Mutating a minibinder against MobC

The target was the mobilisation protein MobC from Lachnospiraceae.

Target sequence: MADKTRRLEIRLTPEEFDQISERMEEAGIRNRSAFIRKMAIDGYVIRMDLSDVREVVRLLRINSNNLNQYAKKANETGSIYISDINELQLQHEEIWEVIRGILKRLSEMN

Starting binder sequence: ESRLREFVRHFAEFLEEPSRFLDEARRTASQENRGAALADILERMLPLNEEMERFLEEFIRLVRRESR

Structure prediction before any mutation:
């Protein structure tokens, strides 16, 4: 068991203090120092901001709808425009940019 | 932590395949009788998107479980 040899001090507004206390209650953790260490060290893994991941899911659904529409158009009319293919590629690149941001944040957790 | 890196690596591999399909579709669009070939290329991308969506939903569930 390693001794704790370093100390952190933080200042909080009353609202921030109440919010931390509320989160501790929800987690069932009574030791504030342990809670803060857990959130600071493990928080990106446990509380990782899922908004970017949800954004990718949303963009994938849009892309899938467009793929289906363009496939139907190709069958019905015999072709689609090169601009339609380029639009699909731009949508895919947007998805990739969001994912690249997620990968970067995960690599920085170490 | 290593589970999350494994997830991210696996996910990045999925993303390389759609670019190949779009390049194929671009080449196919310049051919005669291209409608069925284009539809086939685009329809083959749909299962990849569905797999990716399932993978991300599983990732979300894993993150939620570890946040307890």
């Amino acid at each position: 068991m390693a001794d704790k040899t370093r100390r952190l001090e933080i200042r909080l507004t009353p609202e921030e203090f109440d919010q931390i206390s509320e989160r501790m209650e929800e987690a069932g953790i009574r030791n504030r120092s342990a809670f803060i260490r857990k959130m600071a060290i493990d928080g990106y893994v446990i509380r990782m901001d899922l908004s970017d991941v949800r954004e990718v899911v949303r963009l994938l659904r849009i892309n899938s709808n467009n793929l289906n529409q363009y496939a139907k158009k190709a069958n019905e009319t015999g072709s689609i425009y090169i601009s339609d293919i380029n639009e699909l590629q731009l949508q895919h690149e947007e998805i990739w940019e969001v994912i690249r941001g997620i990968l970067k944040r995960l690599s920085e957790m170490n | 932590e290593s589970r999350l890196r494994e997830f991210v690596r696996h996910f990045a591999e999925f993303l390389e395949e759609p670019s190949r399909f779009l390049d194929e579709a671009r080449r196919t669009a310049s051919q005669e009788n291209r409608g069925a070939a284009l539809a086939d290329i685009l329809e083959r991308m749909l299962p990849l998107n569905e797999e990716m969506e399932r993978f991300l939903e599983e990732f979300i569930r894993l993150v939620r479980r570890e946040s307890r």

All structures and binding changes described here came from a computational model's assessment of each variant's interface, not from measurement.

The first round made R68Q at the binder's C terminus, and predicted binding stayed about the same. The starting design could not be placed reliably on the target, and in the variant Q68 only grazed the target's R23. The starting design remained the baseline.

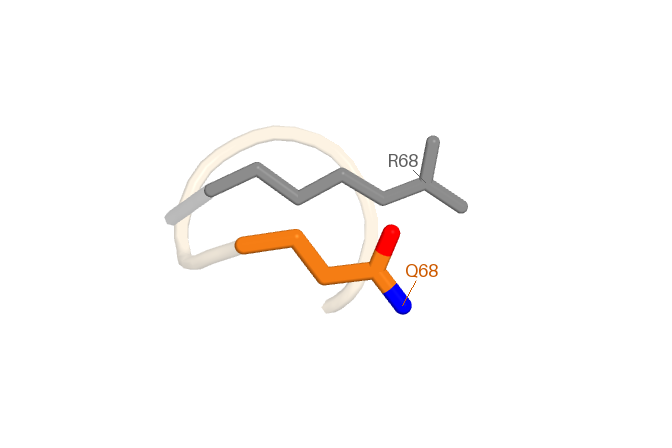
R68Q, with the old binder laid onto the new pose, the old side chain gray and the new one orange; target residues, blue in close-ups, are too distant to be drawn here. In every panel, a dashed line is a polar contact in that particular model; the description keeps to bonds found in a majority of the models.

In round two, F11M+L15H+A36E was predicted to improve binding and became the baseline. The binder now had a defined position. On its first helix, M11 lay against the target's hydrophobic I99 and L103, while H15 rested on the target's W96 and made a backbone hydrogen bond to its H92. On the second helix, E36 just reached the target's N75. Flexible methionine plausibly suited the nonpolar patch, but no mutation could be credited alone.

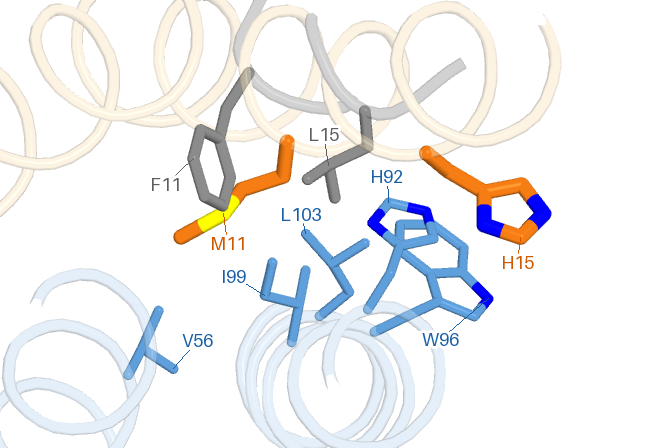
F11M and L15H, with target residues V56, H92, W96, I99 and L103.

Round three tried H15L+R26Y+R64Q, which was predicted to impair binding severely. In the baseline, H15 had engaged the target's H92 and W96, R26 had lain on the target's I85 and hydrogen bonded to its N86, and R64 had faced the like charge of the target's R54. The variant had no reliable placement. Losing the H15 or R26 interactions may have outweighed any relief of repulsion.

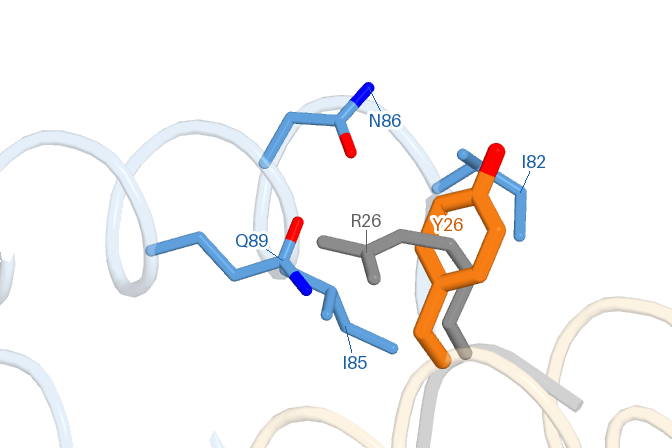
R26Y, with target residues I82, I85, N86 and Q89.

F14Y+R64E, in round four, was predicted to improve binding and was carried forward. Y14 kept the contacts that phenylalanine had made with the target's L60, H92, I95 and I99. Near the end of the second helix, E64 replaced the repulsion from the target's R54 with a salt bridge. That charge reversal was the likelier explanation, although it was not tested separately.

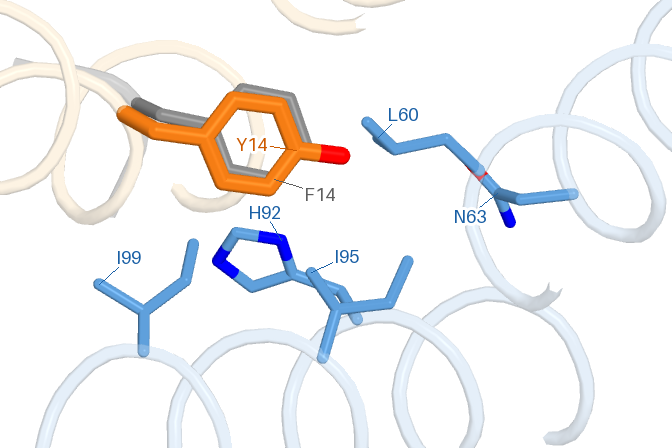
F14Y, with target residues L60, N63, H92, I95 and I99.

Round five made the single mutation L56K and was predicted to impair binding greatly. On the second helix, L56 had nestled among the target's V53, V56 and V57, and with lysine there the model found no dependable arrangement. Valines offer a charged group nothing in exchange for the water it sheds, so this site probably needed a nonpolar side chain.

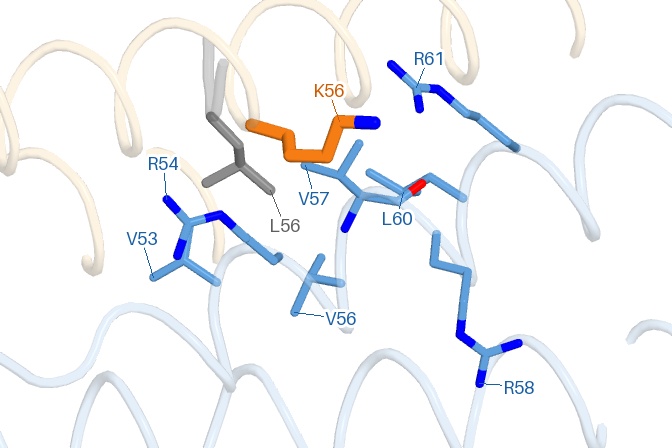
L56K laid onto the earlier design's pose, with target residues including V53, V56 and V57.

In round six, A25E was also predicted to impair binding sharply. A25, on the first helix, had only brushed the target's I85, yet the variant could not be positioned with confidence. A light contact need not mean spare room: glutamate may have been too large or too polar beside that isoleucine.

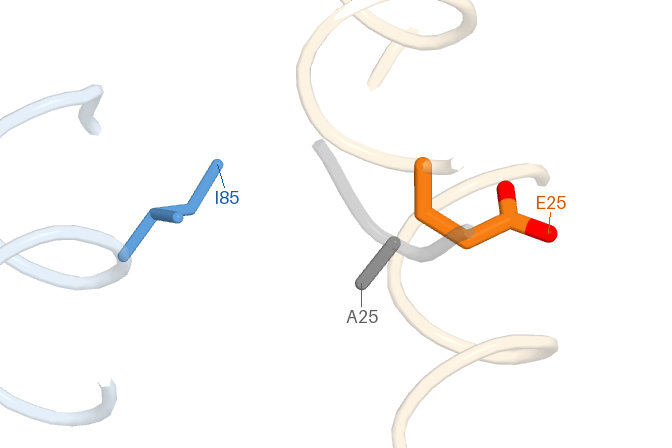
A25E, with target residue I85.

Round seven introduced R34P+N49A, predicted to improve binding, and the pair joined the baseline. At the start of the second helix, R34 had made a backbone-to-backbone hydrogen bond with the target's G78, whereas P34 leaned on its S79. N49 had touched the target's L60 and hydrogen bonded to its N63 and S64, all of which A49 merely skimmed. Elsewhere, F7 gained the target's L106, E53 shifted from the target's V57 to its L60, and F59 lost the target's V53. These contacts did not readily explain the gain. Proline often suits the start of a helix and alanine its middle, so the binder's own fold may have benefited.

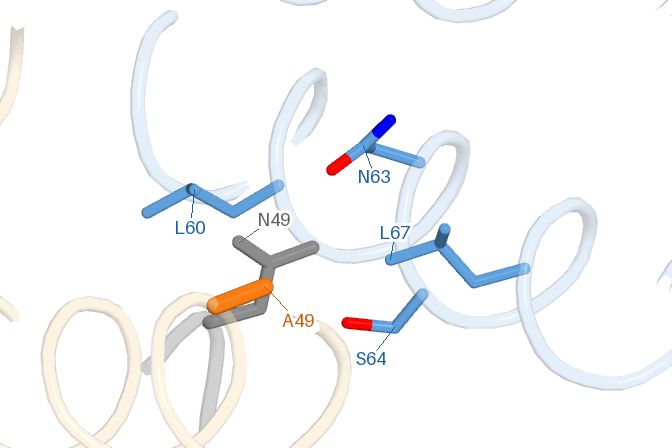
N49A, with target residues L60, N63, S64 and L67.

A12G+N33L followed in round eight and was predicted to impair binding. Binder position 12 grazed the target's W96 and L103 before and after, and loop position 33 had no lasting contact in either form. The contacts therefore gave no explanation, though glycine may have loosened the first helix.

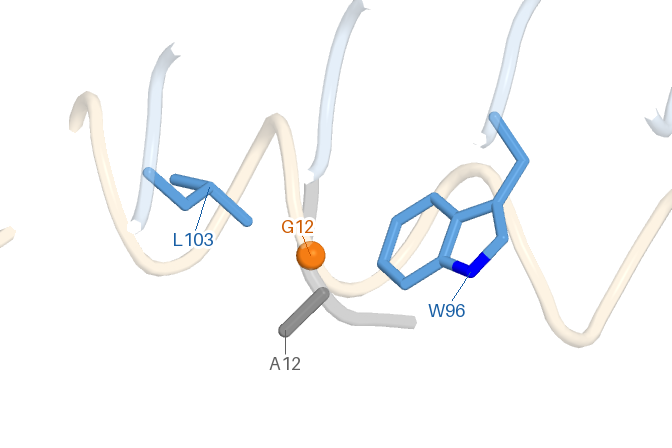
A12G, with target residues W96 and L103.

For round nine, R26E+A39K+L42I was predicted to impair binding badly. R26 had held the target's I85 and N86, A39 had sat against its A71 and N75, and L42 had covered its L67, Y70 and A71. No trustworthy complex emerged afterward. The reversed charge, the bulky lysine in an alanine's space or isoleucine's different branching could each have been responsible.

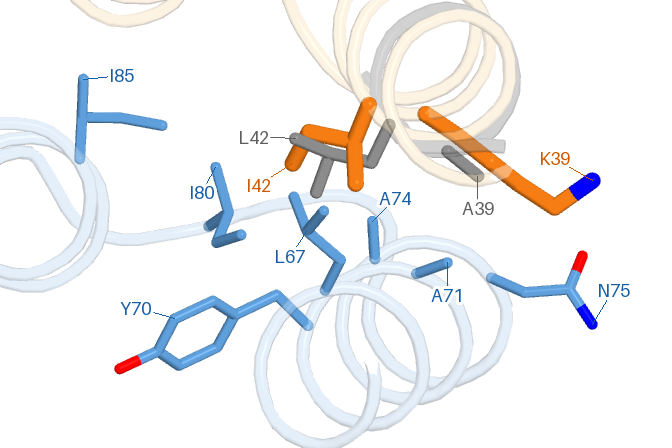
L42I and A39K, with target residues including L67, Y70, A71 and N75.

Round ten, V8I+L22I, left predicted binding essentially unchanged and was not kept. I8 met the target's L103 and L106 as valine had, while I22 retained the target's Q89 and traded its L88 for its H92. R26 also gained a hydrogen bond to the target's Q89, and L38 reached its A74 and I80. Similar hydrophobic residues seemed tolerated here, and added contacts did not guarantee a better prediction.

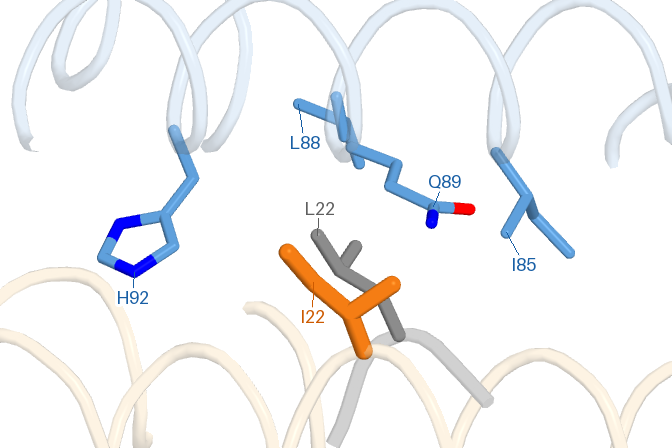
L22I, with target residues I85, L88, Q89 and H92.

In round eleven, P18N alone was predicted to improve binding, giving a new baseline. Proline had rested on the target's H92, and asparagine kept that contact while adding a hydrogen bond. F7 gained the target's L103, L22 gained its H92, and E43 hydrogen bonded to its N75, while M11 lost the target's I102 and Y14 lost its H92 and I95. The benefit may have come from the new polar partner for the histidine, from removing a proline within the first helix, or both.

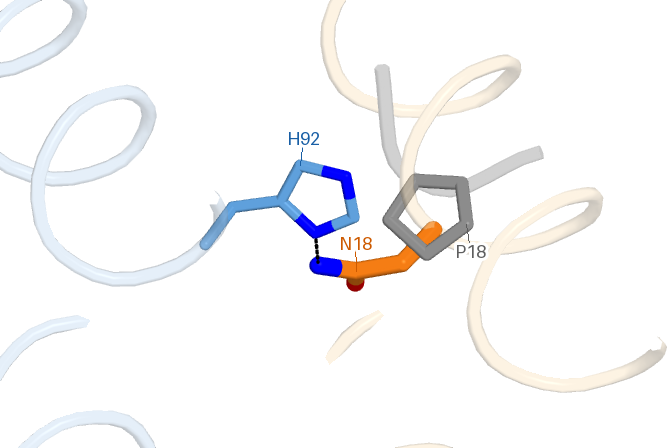
P18N, with target residue H92.

Round twelve paired H15V+L22Y, which was predicted to impair binding severely. H15 had lain on the target's W96, and L22 had fitted among its L88, Q89 and H92. The variant had no convincing placement. Valine may have been too short to cover the tryptophan, or tyrosine too large for a site that accepted leucine and isoleucine.

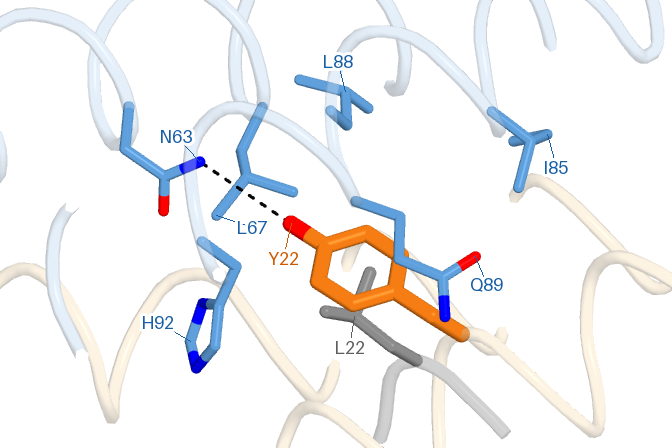
L22Y, with target residues including L88, Q89 and H92.

E53D+L56E, in round thirteen, was likewise predicted to impair binding greatly. E53 had stretched along the target's V57, L60 and R61, forming a salt bridge with the arginine, and L56 had occupied the target's valine patch. The complex again became uncertain. Together with L56K, this suggested that binder position 56 tolerated neither charge, although the shorter D53 may have contributed.

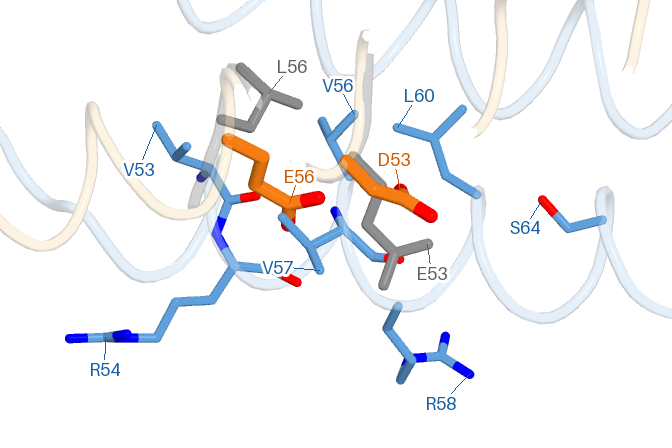
L56E and E53D laid onto the earlier design's pose, with target residues including V53, V56, V57 and L60.

Round fourteen tested E57I+R68G, with little change in predicted binding, so the baseline stood. I57 stayed against the target's V57 but gave up glutamate's salt bridge to its R61, and G68 lost a faint contact with its A27. That salt bridge appeared dispensable, perhaps because the binder's E53 also paired with the same arginine.

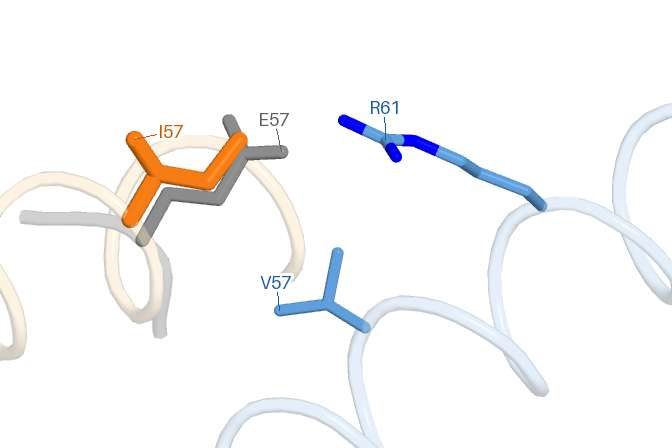
E57I, with target residues V57 and R61.

In round fifteen, H15N+N18Q+E50R was predicted to impair binding. N15 kept the target's W96 and both touched and hydrogen bonded to its H92, but Q18 lost asparagine's hydrogen bond and only brushed the target's N63 and H92. Position 50 still skimmed the target's S64, and L46 gained its N68. Glutamine's extra length may have spoiled the fit at position 18, though the mutations were not separated.

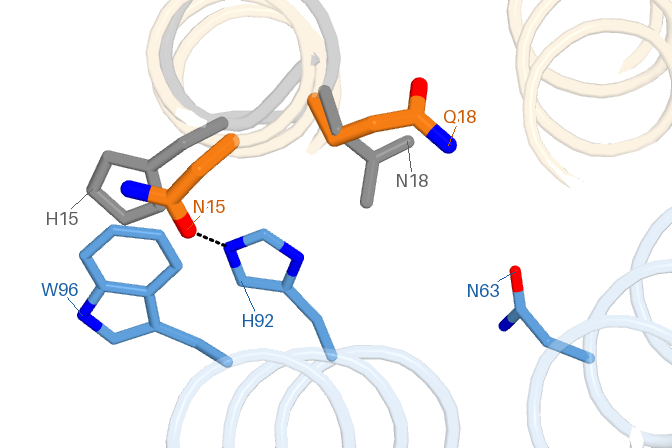
H15N and N18Q, with target residues N63, H92 and W96.

Round sixteen brought A25W+L46S, predicted to impair binding drastically. A25 had been just within reach of the target's I85, and L46 had lain over its S64. The variant could not be placed reliably. As with A25E, crowding at position 25 was plausible, but serine also removed much of leucine's packing surface.

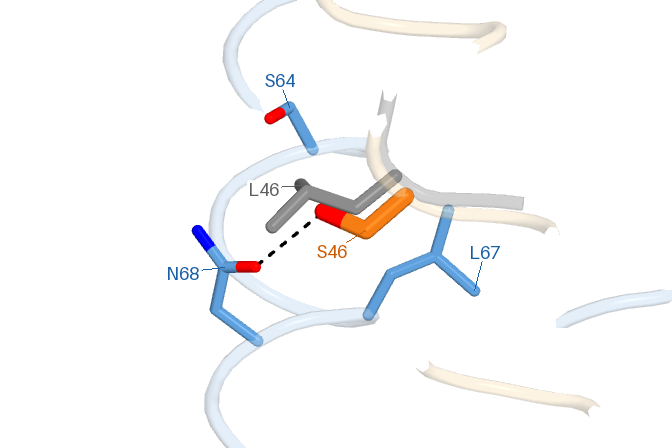
L46S, with target residues S64, L67 and N68.

In round seventeen, F59T was predicted to improve binding and was kept. On the second helix, F59 had pressed on the target's M48, which the smaller threonine scarcely reached. The binder's F7 now settled against that methionine, and Y14 regained the target's I95. Removing the bulky ring may have let the first helix sit more closely.

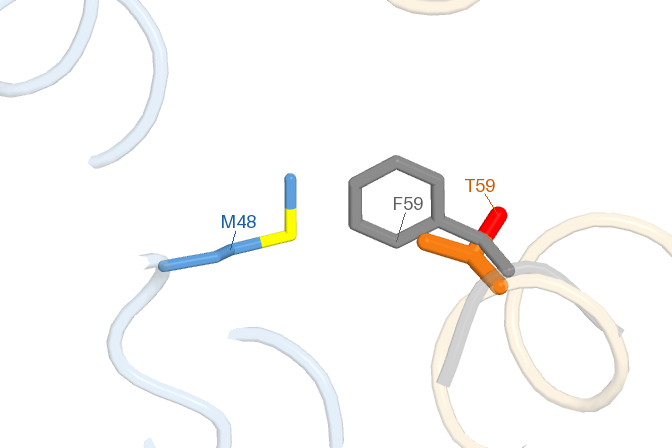
F59T, with the old binder laid onto the new pose and target residue M48.

That variant was the best overall. It carried F11M+F14Y+L15H+P18N+R34P+A36E+N49A+F59T+R64E and was predicted to bind far better than the starting design, with a confidently modelled interface.

Final binder sequence: ESRLREFVRHMAEYHEENSRFLDEARRTASQENPGEALADILERMLPLAEEMERFLEETIRLVERESR

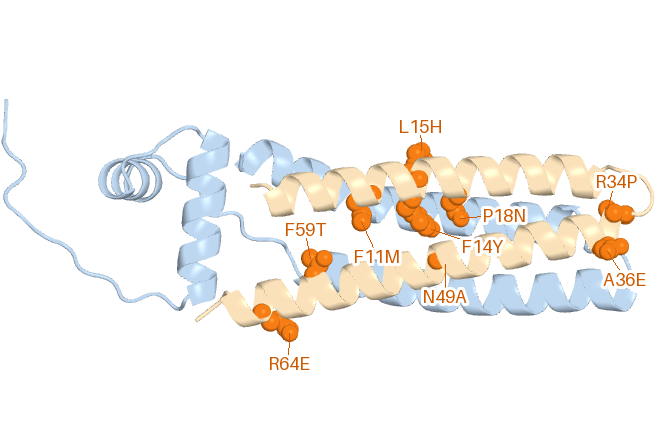
The whole final complex, with the target pale blue, the binder pale orange and the side chains that differ from the start as orange spheres.

The predictions favored a binder that laid nonpolar side chains from both helices along MobC's helices. On the first, L4, F7, M11 and Y14 covered a target surface including M48, L60, I99, L103 and L106, while position 22 accepted leucine or isoleucine near the target's Q89. On the second, L38, L42, M45, L46 and M52 continued the packing, and L56, I60 and V63 covered the target's patch from L50 to V57. Several of these were never mutated, so their importance rested on modelled contacts alone.

Polar residues were favored where the target offered a partner: asparagine at binder position 18 for the target's H92, histidine at 15 against its W96, and glutamates at 53 and 64 for its R61 and R54. The best design also kept arginine at 26 and small residues at 25 and 39, and threonine was preferred to phenylalanine at 59. The predictions argued most clearly against charge at 56 and glutamate at 25. More tentatively, they disfavored bulk at 22, 25 or 39, a positive charge facing the target's R54, and glycine or proline within the first helix.